# Fitting a minibinder to a NERD domain-containing protein

The starting design is an 88-residue helical minibinder. Its first, third and fourth helices rest against a helix near the N-terminus of the target, a NERD domain-containing protein from Lactobacillus crispatus. All structures and binding effects here are computed, and none has been tested experimentally.

Target: MKRKLSILIKELRNERELPKIKERILEKGKRPVGINKDFGKDMRTKYLIDNEKKIPHEIDLFYKKDDTLIIYDLKDYEIPFSLAALSKVKKKLNGEAGKLLRLKKLILENIDCFIEAIGFEFNKVNVGILLTRDINNVSNACGVDVLAIQEFNDHIGEYI

Starting design: GQEERADIILAAMIKVVRLARKEGGDDAAFRKLHRKVMKRDTRAKGMDVADKDIDRLATLMLRMKKADGDDFERTGMQLMQAVLRIAQ

Predicted structure:
């Protein structure tokens, strides 16, 4: 069915994109960086996350910038060609942003556990969304940074 | 029908990609996991998919994970065609 095919294609596109982003970050200098981090593999962070509704165990990308843990989730939405379609994308982004903001709060409230699970010191957390396709007029609606992978890559020195 | 059988195949493939991401590993590990999940899930639905067809789907998915630009979309079309042929 077309729905399941669309899901599979999105999964495979994410598997293609994340290693490239990690490589570009490392090309600009050695630093803590990872992809596909599963906080569910550590019993303490798993317990903390399981007590929250609708927080995912996995994050797509993380790296250290100064004293900040930077977290991005990757999303592959179709470019909207109508106001109705754009509204649907914004609603999805607001939902995902809410999950990320709850994760940020949880990490900061339990920082020693998450420092141990991720393997480096930090005292600040920033969360955001990377879009595989450049969608206009979404960046201001979510309460987190929303940017296209192309923008991240083109101005990488500003983000890492 | 064909559409129902294709959905069974695609659901198993989605499960494989998600499990492989969680477990990690190289291409050989992916192929082993893919064969295990595909045989289990298709047989549970009364389908008997040939080993070579299962292996080709894994090859196409691995190629897509490494592809750029037009190769990604082209290989995606090949994957869809392979799923539909197997589901006939």
């Amino acid at each position: 069915m077309k729905r399941k095919l669309s899901i599979l294609i999105k999964e495979l596109r994410n598997e293609r994109e994340l290693p490239k982003i990690k490589e570009r970050i490392l090309e600009k200098g050695k630093r803590p960086v990872g992809i596909n981090k599963d906080f569910g593999k550590d019993m303490r962070t798993k317990y903390l996350i399981d007590n929250e509704k609708k927080i995912p165990h996995e994050i797509d990308l993380f790296y250290k910038k100064d004293d900040t843990l930077i977290i991005y989730d990757l999303k592959d939405y179709e470019i909207p060609f109508s106001l109705a379609a754009l509204s649907k994308v914004k609603k999805k982004l607001n939902g995902e942003a809410g999950k990320l903001l709850r994760l940020k709060k949880l990490i900061l409230e339990n920082i020693d556990c998450f420092i141990e699970a991720i393997g480096f010191e930090f005292n600040k957390v920033n969360v955001g969304i990377l879009l595989t396709r450049d969608i206009n007029n979404v960046s201001n609606a979510c309460g987190v940074d929303v940017l296209a992978i192309q923008e991240f890559n083109d101005h990488i020195g500003e983000y890492i | 029908g064909q559409e129902e059988r294709a959905d069974i195949i695609l659901a198993a493939m989605i499960k494989v990609v998600r499990l492989a991401r969680k477990e990690g590993g190289d291409d050989a590990a992916f192929r082993k996991l893919h064969r295990k999940v595909m045989k289990r899930d298709t047989r549970a639905k009364g389908m008997d998919v040939a080993d070579k067809d299962i292996d080709r789907l894994a090859t196409l998915m691995l190629r897509m994970k490494k592809a750029d630009g037009d190769d990604f979309e082209r290989t995606g079309m090949q994957l869809m065609q392979a799923v539909l042929r197997i589901a006939q």

Each round makes swaps in the binder and compares the variant with the working design, the best so far.

## Around the target's L8 and L12

Round 1 swaps E to D at position 3, L to E at 10, K to Y at 65 and D to Y at 68. On the target, E3 grazes M1, L10 touches K4 and L5, K65 touches L12 and E15, and D68 pairs with K20. Is the variant predicted to bind better?

Result: No, far worse. No reliable pose emerges. Putting a charge against a leucine and removing a salt bridge are both plausible costs.

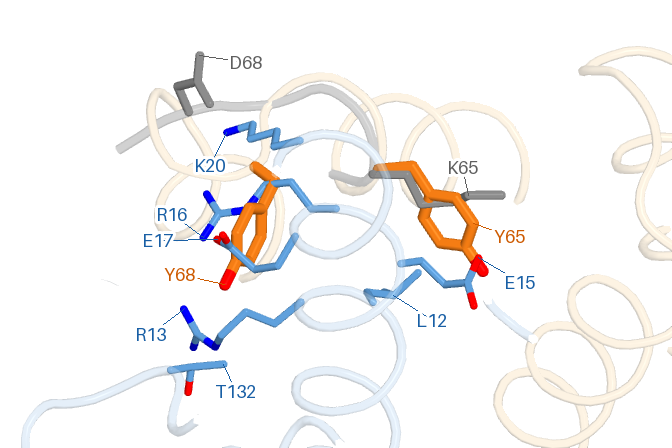
Swaps K to Y at 65 and D to Y at 68 near target L12, E15 and K20, with old side chains gray, new ones orange and target residues blue. Throughout, dashed lines are the polar contacts of just the one model drawn; the description keeps to bonds found in a majority of the models.

Round 2 swaps M to Y at 13 and F to W at 72. M13 rests on target L8, and F72 on target I9, L12, R13 and R16. Would you expect weaker or stronger binding?

Result: Much weaker, most likely. The binder's placement becomes uncertain, perhaps because the larger side chains crowd the interface.

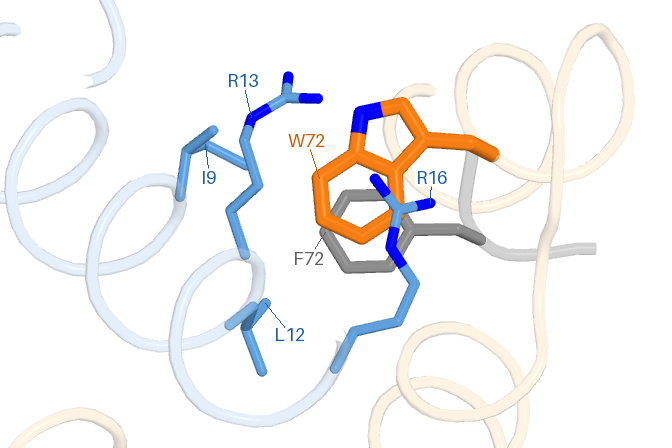
F to W at 72, with target I9, L12, R13 and R16.

Round 3 pairs F to W at 72 with M to V at 64, where methionine touches target L12. Does this make a better binder in the model?

Result: No, a worse one. V64 touches target I9 and L12. W72 keeps R13 and R16, hydrogen-bonding through backbone to R13, but leaves I9 and L12. Binder K65 also loses L12, so poorer coverage of that leucine may matter.

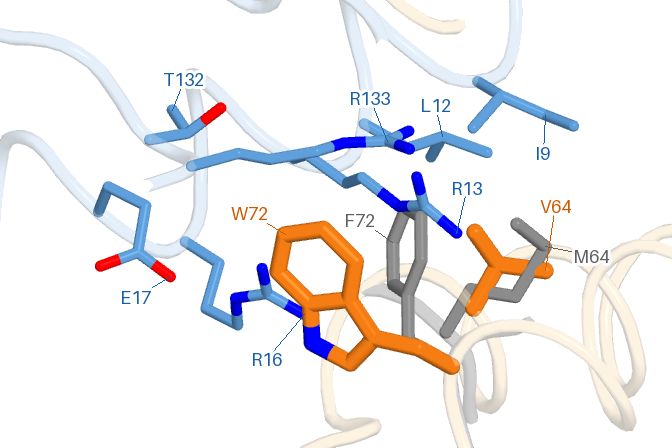
F to W at 72 and M to V at 64, with target I9, L12, R13 and R16.

Round 4 combines M to Y at 13, beside target L8, with R to Q at 18, where arginine forms a salt bridge with target E11. Briefly, the predicted effect on binding?

Result: It suffers badly, with no dependable pose. Neutral glutamine cannot form that salt bridge, and tyrosine may fit poorly.

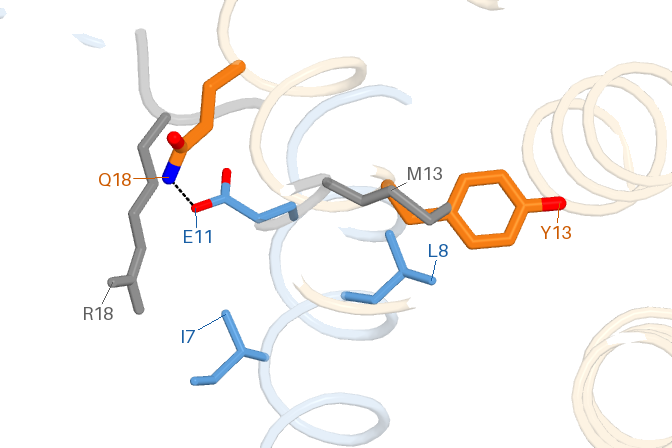
R to Q at 18 and M to Y at 13, with target I7, L8 and E11.

## The loop and helix facing the target's R16

Round 5 swaps G to Y at 69, which only brushes target R16, and F to T at 72, which spans target I9, L12, R13 and R16. Is binding predicted to improve?

Result: No, it worsens. Y69 hydrogen-bonds to target E17 and touches T132, but T72 retains only R13. The additions probably cannot replace the ring's broad packing.

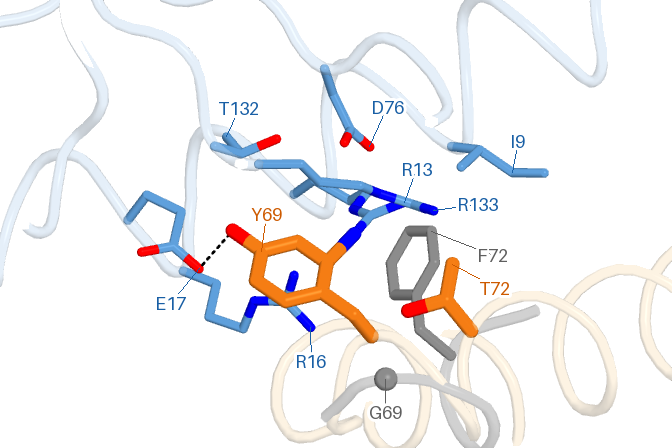
F to T at 72 and G to Y at 69, with target R13, R16, E17 and T132.

Round 6 swaps R to K at 5, which has no lasting target contact, and A to S at 67, which makes a backbone hydrogen bond with target R16. Should we expect weaker or stronger binding?

Result: Probably neither; roughly equal, so the working design stays. K5 remains uninvolved and S67 keeps the bond, which presumably does not depend on alanine's side chain.

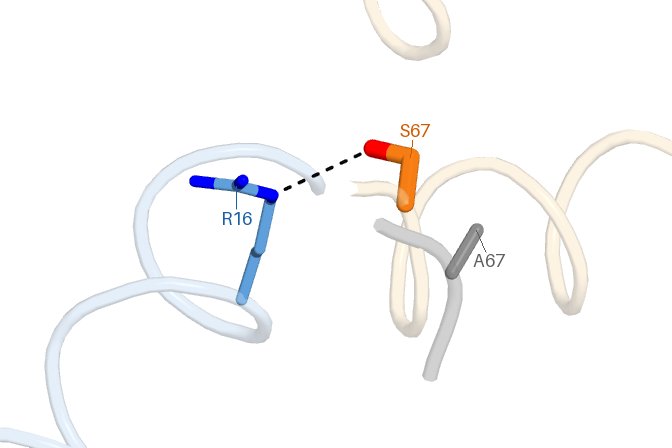
A to S at 67, with target R16.

## Along the target helix from M1 to R16

Round 7 swaps I to V at 14, which touches target K4, I7 and L8, and M to L at 61, which touches target L12. Does this make a better binder, by prediction?

Result: No, a worse one. L61 adds target L8 and binder K65 pairs with E15, but V14 loses K4. Valine's shorter reach may outweigh the gains.

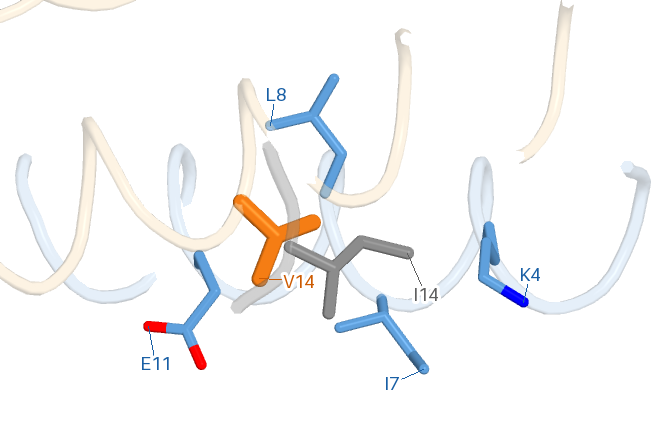
I to V at 14, with target K4, I7 and L8.

Round 8 swaps D to E at 7 and M to F at 61. D7 hydrogen-bonds to the backbone of target M1 and touches K4, while M61 lies on target L12. What happens to modelled binding?

Result: It is impaired, and the pose is uncertain. Glutamate may overreach the backbone bond, or the rigid ring may fit worse than flexible methionine.

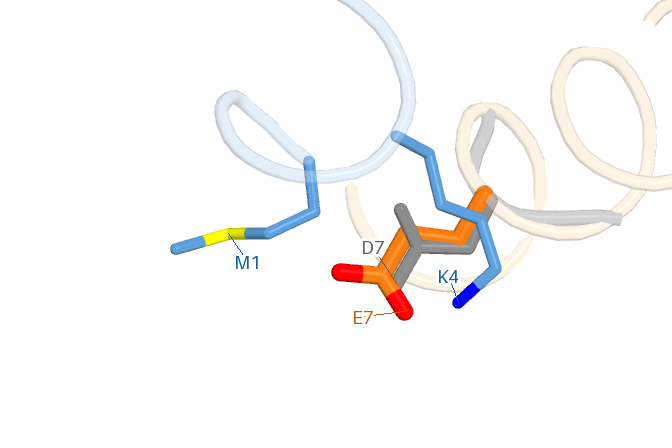
D to E at 7, with target M1 and K4.

Round 9 swaps A to V at 11, K to Q at 65, A to Q at 67 and F to L at 72. On the target, A11 meets K4, K65 meets L12 and E15, A67 bonds to R16, and F72 spans I9, L12, R13 and R16. Is the variant expected to bind better?

Result: No, worse. Without a trustworthy pose, the contacts cannot tell us which swap is responsible.

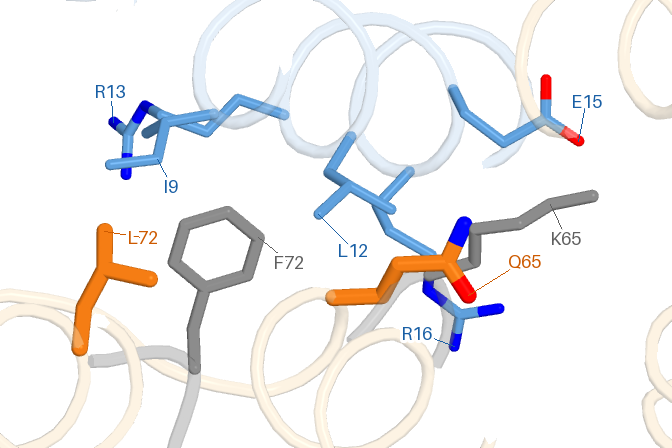
K to Q at 65 and F to L at 72, with target I9, L12, E15 and R16.

Round 10 swaps D to Y at 7, beside target M1 and K4, and M to Y at 13, beside target L8. Would predicted binding be weaker or stronger?

Result: Far weaker, most likely, with no settled pose. Every variant carrying Y13 fares this way, making it a suspect, though it is never tried alone.

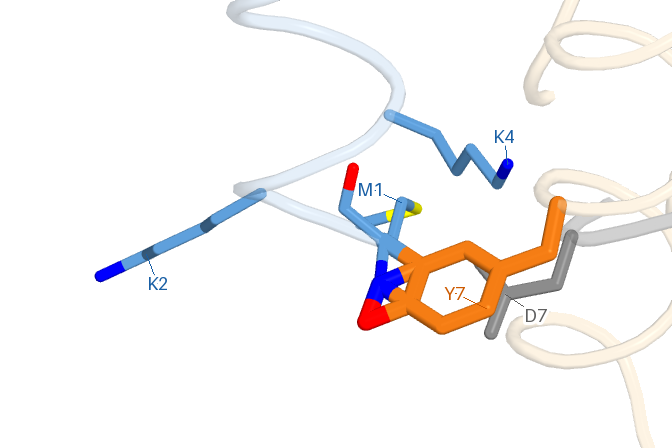
D to Y at 7, with target M1, K2 and K4.

Round 11 swaps K to M at 65, which touches target L12 and E15, and M to E at 80, which touches target L5. Does the model rate this a better binder?

Result: Yes, and it becomes the working design. M65 keeps both contacts, E80 keeps L5 and adds M1, and binder A6 also meets M1. Methionine may suit the leucine by offering lysine's reach without its charge, though either swap could supply the gain.

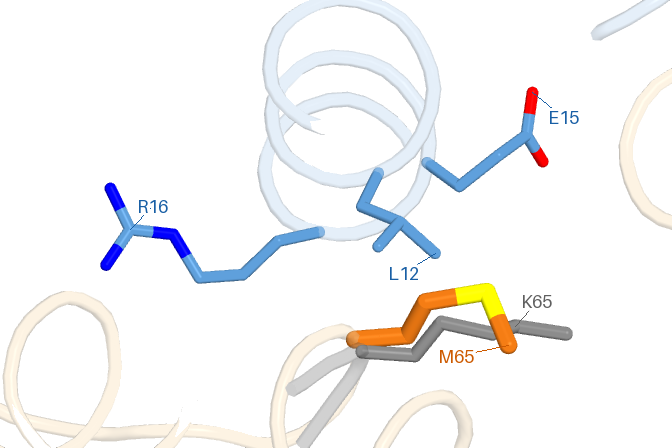
K to M at 65, with target L12, E15 and R16.

## The charged edges

Round 12 swaps R to K at 21 and M to V at 64. R21 forms salt bridges with target E15 and E58 and touches N36, while M64 touches target L12. In brief, the computed effect on binding?

Result: It is impaired. K21 still touches E15 and N36, but its salt bridge is now with E11. V64 keeps L12 while binder F72 loses it. Lysine may bridge separate acids less well than arginine, though V64 also appears in round 3's weaker variant.

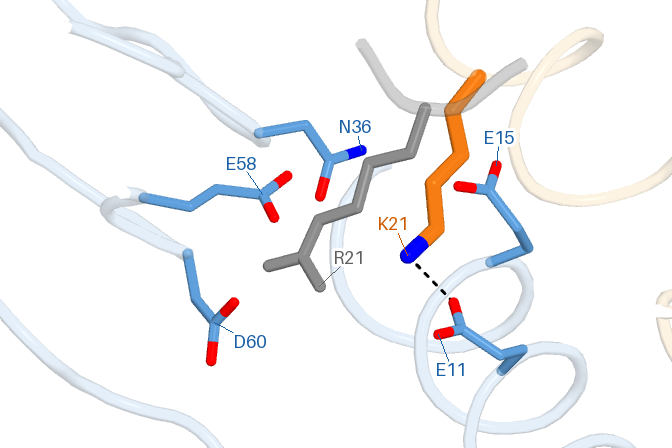
R to K at 21, with target E11, E15, N36 and E58.

Round 13 swaps R to Y at 21, the partner of target E15 and E58, and D to M at 68, the partner of target K20. Is binding predicted to be better?

Result: No, far worse. Y21 touches target E15 and L18 and hydrogen-bonds to D60, while M68 finds no stable partner. Losing salt bridges at both positions is the likely cost.

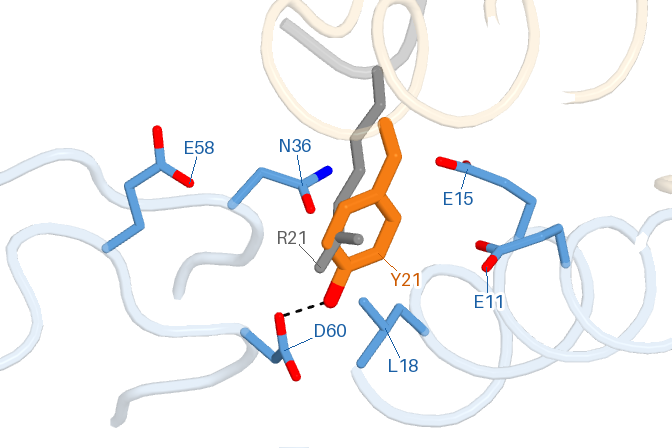
R to Y at 21, with target E15, L18, E58 and D60.

Round 14 swaps K to R at 22 and G to E at 69, which only skim target K41 and R16, respectively. Would you expect weaker or stronger binding?

Result: Stronger, most likely, and both swaps carry forward. R22 touches target E58 and makes a backbone hydrogen bond with K41. E69 forms salt bridges with target R13 and R16, which may more than repay binder D68's lost pairing with K20.

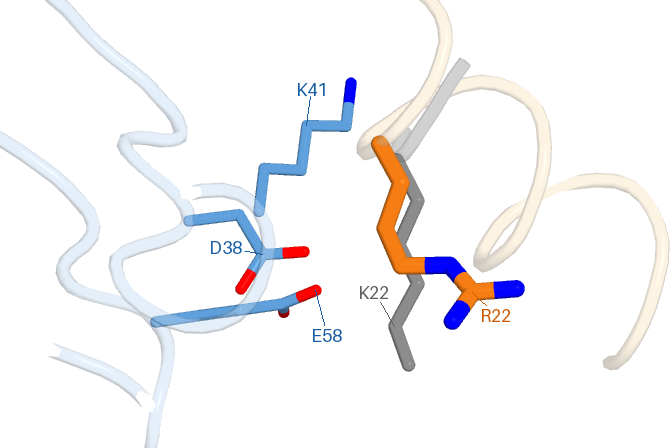
K to R at 22, with target D38, K41 and E58.

Round 15 swaps K to R at 15, D to N at 48, A to G at 67 and E to D at 73. Only A67 has a steady contact, its backbone bond with target R16. Does this make a better binder, as modelled?

Result: Yes, and all four swaps are kept. Binder R15 and N48 remain uninvolved, G67 keeps the bond, and D73 pairs with target R133. Binder M64 gains a backbone bond with R16, while D68 loses its own, R22 loses its bond with K41 and F72 leaves L12. The new salt bridge or a more flexible loop may help, despite binder E69 now lying near the like-charged target E17.

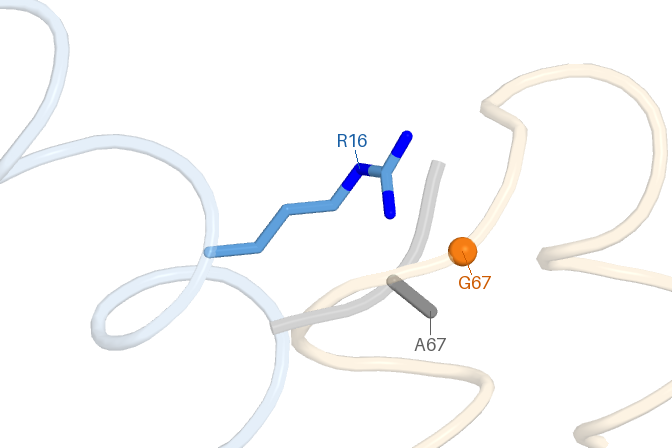
A to G at 67, with target R16.

## Packing near the target's L5 and I9

Round 16 swaps L to E at 10, which covers target M1, K4 and L5, and V to T at 83, which has no regular contact. The predicted effect on binding?

Result: It is greatly impaired. E10 stays on target L5, bonds to its backbone and pairs with R3, while T83 grazes L5. However, binder A6 loses M1, and D7 loses both M1 and K4. As in round 1, a charge here probably disrupts a largely nonpolar contact.

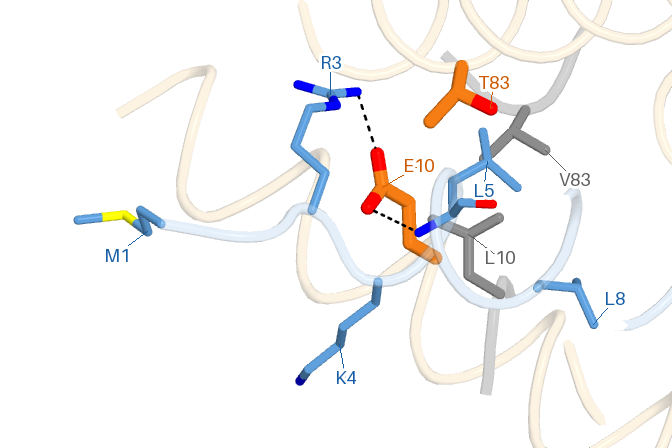
L to E at 10 and V to T at 83, with target M1, R3, K4 and L5.

Round 17 swaps F to Y at 72, which now touches target I9, R13 and R16, and L to Q at 84, which touches target M1. Is the variant predicted to bind better?

Result: No, about the same, and neither swap is kept. Q84 still touches M1. Y72 stays against both arginines and trades packing on I9 for hydrogen bonds to the backbone of I9 and R13, apparently an even exchange.

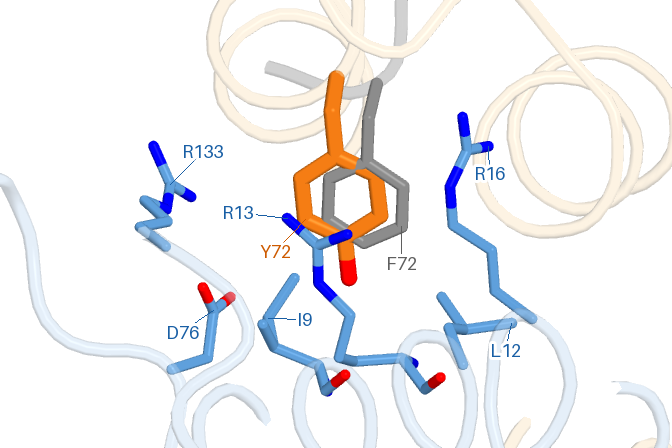
F to Y at 72, with target I9, R13 and R16.

## What this target wants

The best design comes from round 15 and carries the swaps of rounds 11, 14 and 15. It is predicted to bind far better than the start, with a confidently modelled interface.

Final design: GQEERADIILAAMIRVVRLARREGGDDAAFRKLHRKVMKRDTRAKGMNVADKDIDRLATLMLRMMKGDEDDFDRTGMQLEQAVLRIAQ

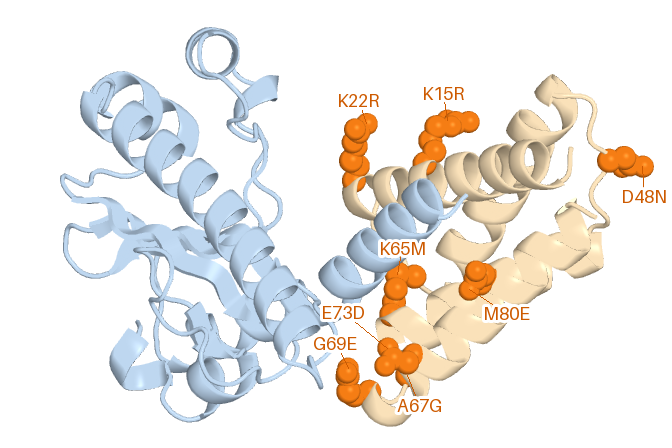
The final complex, with the target pale blue, the binder pale orange and side chains changed from the start as orange spheres.

The predictions favor nonpolar coverage of the target helix: binder L10 on L5, M13 and I14 on L8, and methionines at 61, 64 and 65 on L12. Position 72 suits phenylalanine or tyrosine against target R13 and R16.

Around that core, they favor complementary charges: binder R18 and R21 facing target E11 and E15, E69 facing R13 and R16, and D73 facing R133. Binder D7 holds the backbone of target M1, E80 packs on M1 and L5, and a small residue at 67 preserves the backbone bond with R16.

Since swaps always come in groups, the warnings are inferences. The predictions argue against glutamate at 10, tyrosine at 13, valine at 14 or 64, tryptophan or smaller side chains at 72, and replacing binder D7, R18 or R21.